# Nanobody mutations against ribosomal protein L29

Target, 50S ribosomal protein L29 from Bacillaceae: MKHNLSLMEQNTLSRLRREEQSLQLQLDSLGRRLHFLRRIKQTYSDRHTHDHYQKKMGDVLREMQHLHRKLMMNRSKQEAISGAEPVKEEA

Starting nanobody (VHH): QVQLQESGGGLVQPGGSLTLSCAASGYTGGIEEMGWFRQAPGKENEGVAAIDPGSGITTYADSVKGRFTISRDNAKDTVYLRMNSLKPEDTAIYYCASLVQLGNPFDFFDYWGQGTQVTVSS

Structure prediction before any mutation:
């Protein structure tokens, strides 16, 4: 639970949460794309067709990896803000 | 809102031919891929043939190469599967499916028809 976040920290956290949700939706969408392409079971008889679909699936995988790294960084930033508040001690 | 409707299934003898049609409507985005899938009793759903409407590149499962042909009518948003030299192993429910890119470059949805039965039996 958050304690004593400044107004600036609260605004930043809200932005990060919206970005997290957007990244998750994009990952879900790319997952659907990848699943669809994989369900086409093919032995490619020519090099052009093979290269075409290898490129399509490879591009999707690379973008998913990129977004996943962004998602992990986003979550780390959120944790740093929400978990950083020290408990005040008596002198 | 995207609707896919298959037709052309039926009963045919081994060695016979059928042509399946898939009429599509309601697209609001770009079509990335269209294709045919099938489900035989006791088996997983498998891809049969697909076409990339932008490049025209087609792909086929090994089990149907040389016998099946996917094609697209550019004017009517209709995809066909011409099936020749049919075998009992081709018996399945055949589904038309479309992968659509909505709005932004990462927003994809797959849409599926209800399926049409193809039975190859003497």

The site comprised helical target residues from L25 to K56 and an intervening loop containing Y44, S45 and D46. Numbering is sequential along each chain, rather than by an antibody scheme. All structures and effects on binding were computed predictions, not measurements. Each mutant was made from, and compared with, the best design up to that point, called the working design.

## 1. T59K/L99E

T59K/L99E was predicted to compromise binding and yielded no reliable model of the complex. Binder T59 (CDR2) had rested against target Y44 and T49, and binder L99 (CDR3) against target R33 and F36. Charged side chains may have suited these packing sites poorly, but neither mutation was tested alone.

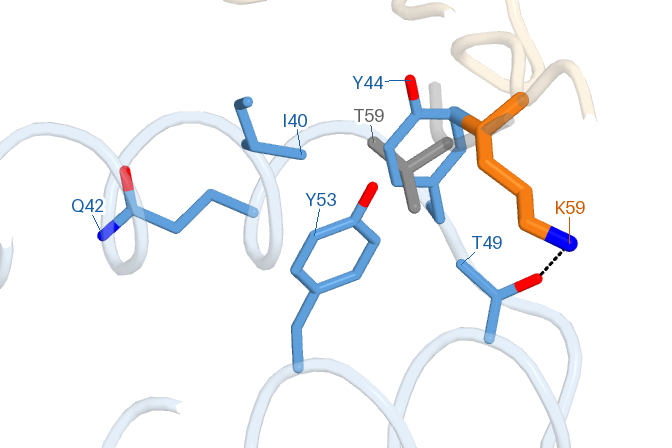
T59K near target Y44 and T49, with the old side chain gray, the new one orange and target residues blue. Here and below, any dashes link polar atoms that lie close in one sampled model; the description keeps to bonds found in a majority of the models.

## 2. E33V

The E33V mutant was expected to bind better and became the working design. In CDR1, glutamate had contacted target F36 and Y53, hydrogen-bonding to Y53 and forming a salt bridge with K56. Valine gave up those polar bonds, kept both aromatic contacts and added target I40. This largely hydrophobic patch seemed to prefer a nonpolar partner.

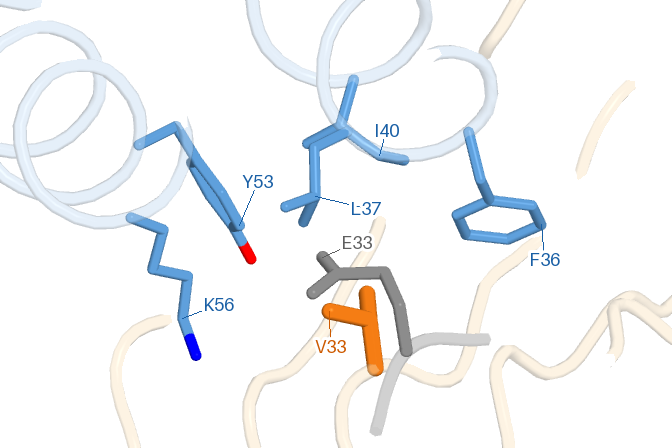
E33V with target F36, I40, Y53 and K56.

## 3. F106Y

F106Y appeared to leave predicted binding about the same and was not kept. This CDR3 residue retained its contacts with target Q26, L30 and E63 and its backbone hydrogen bond to S29. Tyrosine also reached target L67 and hydrogen-bonded to E63, without evident benefit.

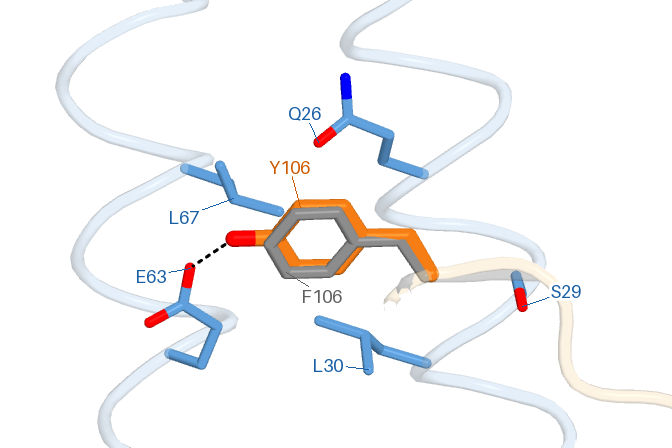
F106Y with target Q26, L30, E63 and L67.

## 4. F108L

Calculations indicated that F108L strongly disfavored complex formation, leaving the binder's placement uncertain. Binder F108 (CDR3) had lain against target L30 and R33 while making backbone hydrogen bonds to S29 and R32. Leucine is also hydrophobic, so the ring's size or flat shape probably mattered, perhaps as a surface for the arginine.

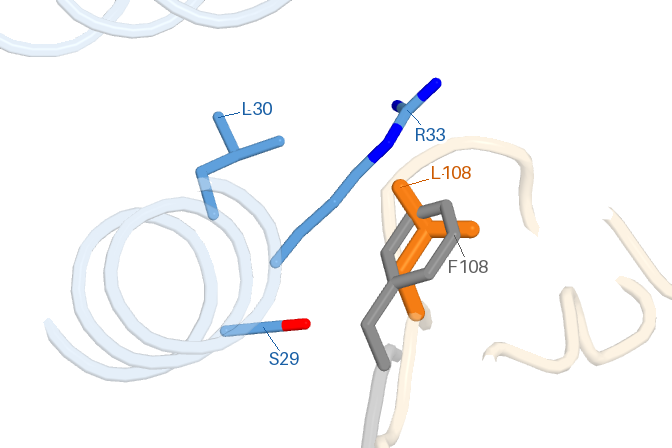
F108L with target S29, L30 and R33.

## 5. A50I

A50I was predicted to be detrimental to binding and was dropped. In CDR2, alanine had touched target I40, whereas isoleucine met Y44, and binder V48 gained a backbone hydrogen bond to Y44. The larger side chain may have shifted the fit, though the contacts did not clearly explain the decline.

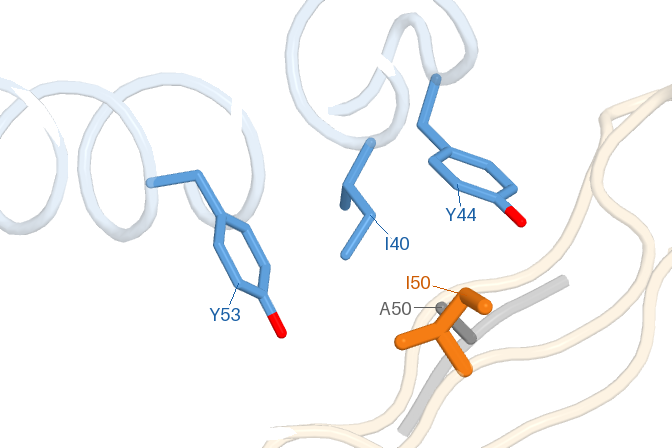
A50I with target I40, Y44 and Y53.

## 6. D52I

D52I was modelled as weakening binding, and no dependable structure emerged. Binder D52 (CDR2) had formed a hydrogen bond with target H52 and a salt bridge with K56. An isoleucine side chain can make neither, which likely accounted for the loss.

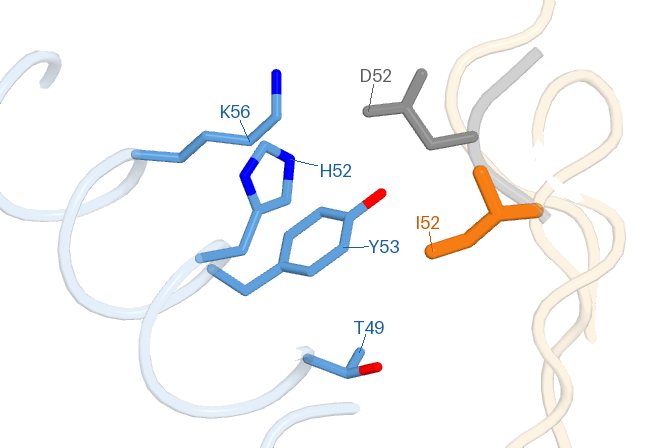
D52I with target H52, Y53 and K56.

## 7. T59S

The T59S mutant was predicted to bind better and was carried forward. Serine kept threonine's packing against target Y44 and T49 and its hydrogen bond to T49, but lost the hydrogen bonds to Y44. Binder A50 moved from target I40 to Y44, and binder F108 left target L30. Removing a methyl group may have eased the fit, although the contacts offered no clear reason for the gain.

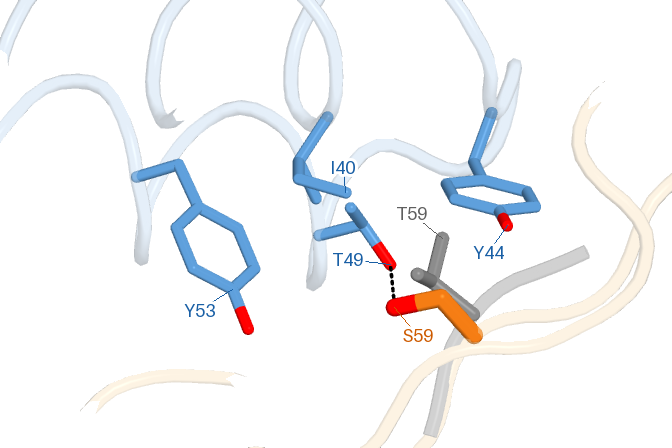
T59S with target I40, Y44 and T49.

## 8. E32Y/I57V/F109L

E32Y/I57V/F109L appeared to impair predicted binding severely, with no trustworthy placement on the target. Binder E32 (CDR1) had formed salt bridges with target R33 and K56, binder I57 (CDR2) had contacted target H48 and H52, and binder F109 (CDR3) had leaned on target R32. Losing the negative charge or the ring was a plausible cause, but the effects could not be separated.

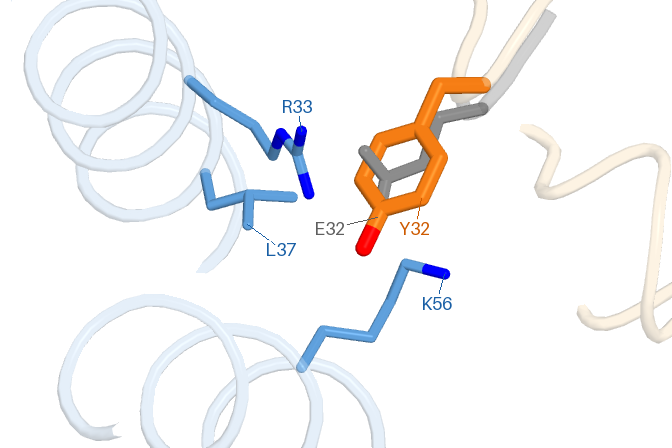
E32Y with target R33, L37 and K56.

## 9. I57V/S98G

By calculation, I57V/S98G favored complex formation, and both mutations entered the working design. Valine kept the contact with target H52 but not H48, while CDR3 position 98 only grazed target F36 before and after. Binder A50 regained target I40, and binder S55 gained a hydrogen bond to target H52. Smaller side chains may have let the loops settle, though neither mutation could be credited alone. Valine's tolerance here pointed toward E32Y or F109L as the trouble in mutant 8.

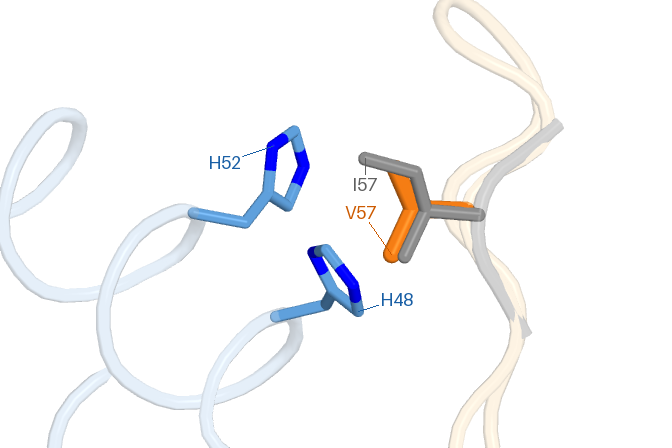
I57V with target H48 and H52.

## 10. D52L/S55I

D52L/S55I was predicted to be highly detrimental to binding and was discarded. These CDR2 mutations replaced hydrogen bonds to target H52 and the salt bridge to K56 with simple packing, leucine against target Y53 and isoleucine against H52. Other contacts rearranged: binder V33 lost target Y53, for example, while binder G47 gained a backbone hydrogen bond to target Q42. Together with D52I, this suggested that the target's histidine and lysine needed polar partners.

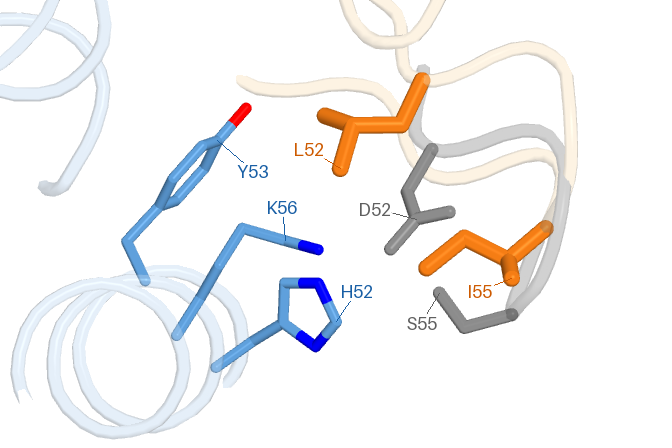
D52L/S55I with target H52, Y53 and K56.

## 11. D107L

With D107L, predicted binding was essentially untouched, and the working design stayed as it was. In CDR3, aspartate had only brushed target S29. Leucine made fuller contact there, apparently too little to matter alone.

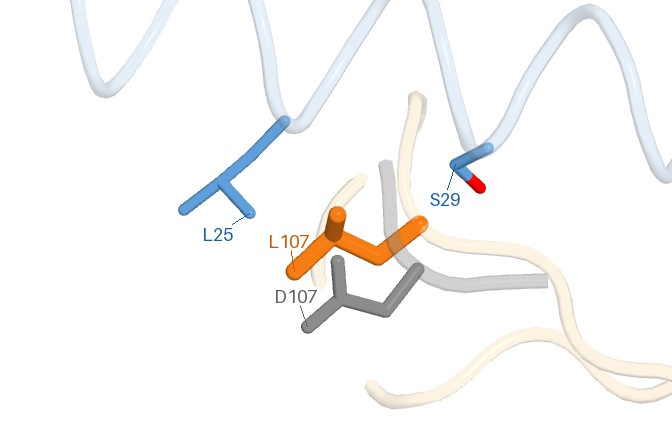
D107L with target L25 and S29.

## 12. F106L/D110S

The F106L/D110S mutant was expected to bind about as well as the working design and was not adopted. Leucine preserved the contact with target Q26 and the backbone hydrogen bond to S29. Serine, also in CDR3, met target F36 as aspartate had, while binder S55 lost its hydrogen bond to target H52. Neither the ring at 106 nor the charge at 110 seemed essential.

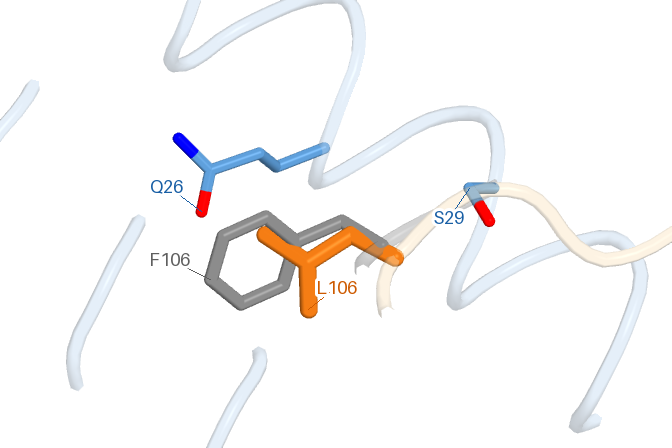
F106L with target Q26 and S29.

## 13. D107L/F108Y/D110S

D107L/F108Y/D110S appeared to improve predicted binding, and all three mutations were retained. Binder L107 lay against target Q26 and S29, while binder F106 lost its contacts with both. Binder Y108 preserved the packing against target R33 and the backbone hydrogen bonds to S29 and R32, and binder S110 stayed on target F36. D107L had been neutral alone, as had D110S alongside F106L, so the gain may have come from the tyrosine or from the combination.

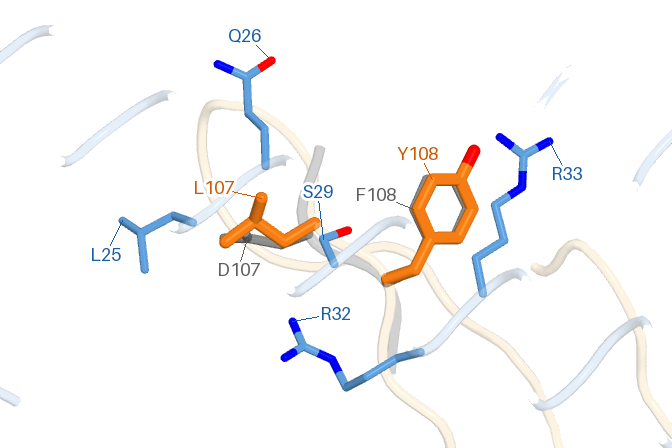
F108Y and D107L with target Q26, S29, R32 and R33.

## 14. S55E/S59L/Y108A

Calculations indicated that S55E/S59L/Y108A heavily disfavored binding, and the complex could not be modelled reliably. The mutations removed the binder hydroxyls that had bonded to target H52 (from S55) and T49 (from S59), along with the ring against target R33. Any could have contributed, though F108L had already suggested that losing the ring was costly.

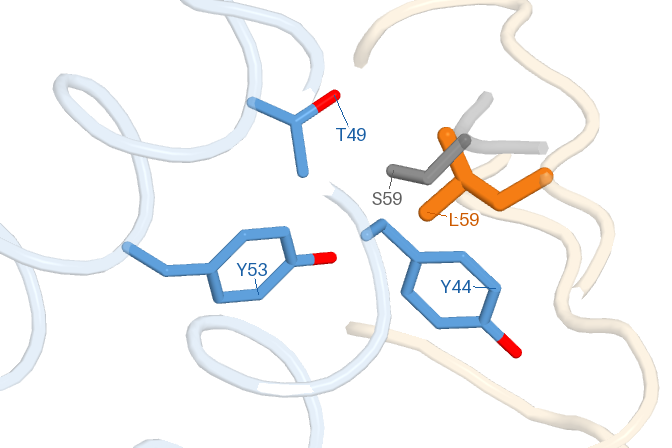
S59L with target Y44, T49 and Y53.

## 15. T58L/Y108Q

T58L/Y108Q was predicted to be very harmful to binding and was set aside. CDR2 position 58 scarcely reached target T49 with either side chain. Binder Q108 still contacted target R33, added a hydrogen bond to it and kept the backbone bond to S29, but lost the one to R32. Binder V48 also lost its bond to target Y44, and binder A50 left target I40. A hydrogen bond seemed a poor substitute for the ring, although T58L may have shared the blame.

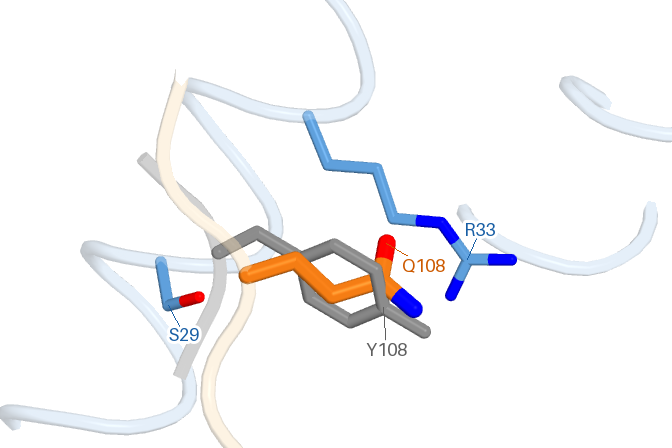
Y108Q with target S29 and R33.

## 16. L107Y

L107Y was expected to make little difference to binding and was not kept. Tyrosine maintained leucine's contacts with target Q26 and S29 and extended to L25. Extra surface at this end of the site seemed to add little.

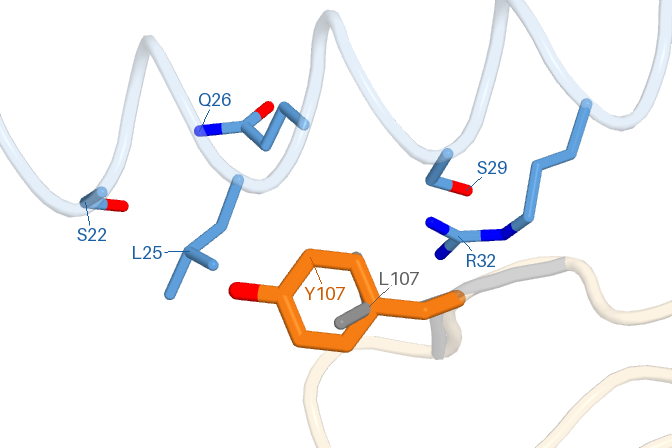
L107Y with target L25, Q26 and S29.

## The resulting design

The best design was mutant 13, which carried E33V/I57V/T59S/S98G/D107L/F108Y/D110S. It was predicted to bind far better than the starting nanobody, with a confidently modelled interface.

Its sequence: QVQLQESGGGLVQPGGSLTLSCAASGYTGGIEVMGWFRQAPGKENEGVAAIDPGSGVTSYADSVKGRFTISRDNAKDTVYLRMNSLKPEDTAIYYCAGLVQLGNPFLYFSYWGQGTQVTVSS

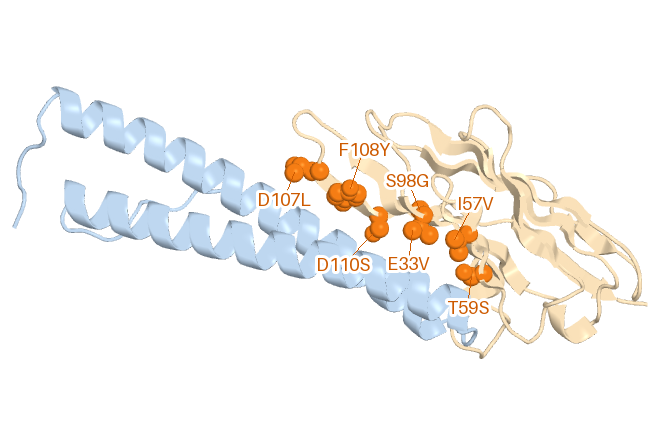
The whole final complex, with the target pale blue, the binder pale orange and side chains that differ from the start as orange spheres.

## What the target wants from a binder

The predictions favored an aromatic ring at binder position 108, lying against target R33 with backbone hydrogen bonds to S29 and R32. They also favored nonpolar cover for target F36, I40 and Y53, supplied by binder V33 and supported by A50 and L99. The target's H52 and K56 appeared to need polar partners, especially binder D52. Binder E32, paired with target R33 and K56, and binder F109, against R32, also looked worth preserving, though they were changed only in combination.

Near target Y44 and T49, small side chains fared best: alanine at binder position 50 and serine at 59. Positions 106, 107 and 110 tolerated the substitutions tried. The predictions argued against non-aromatic residues at 108, hydrophobic replacements for D52, and added bulk at 50 or, less certainly, 59.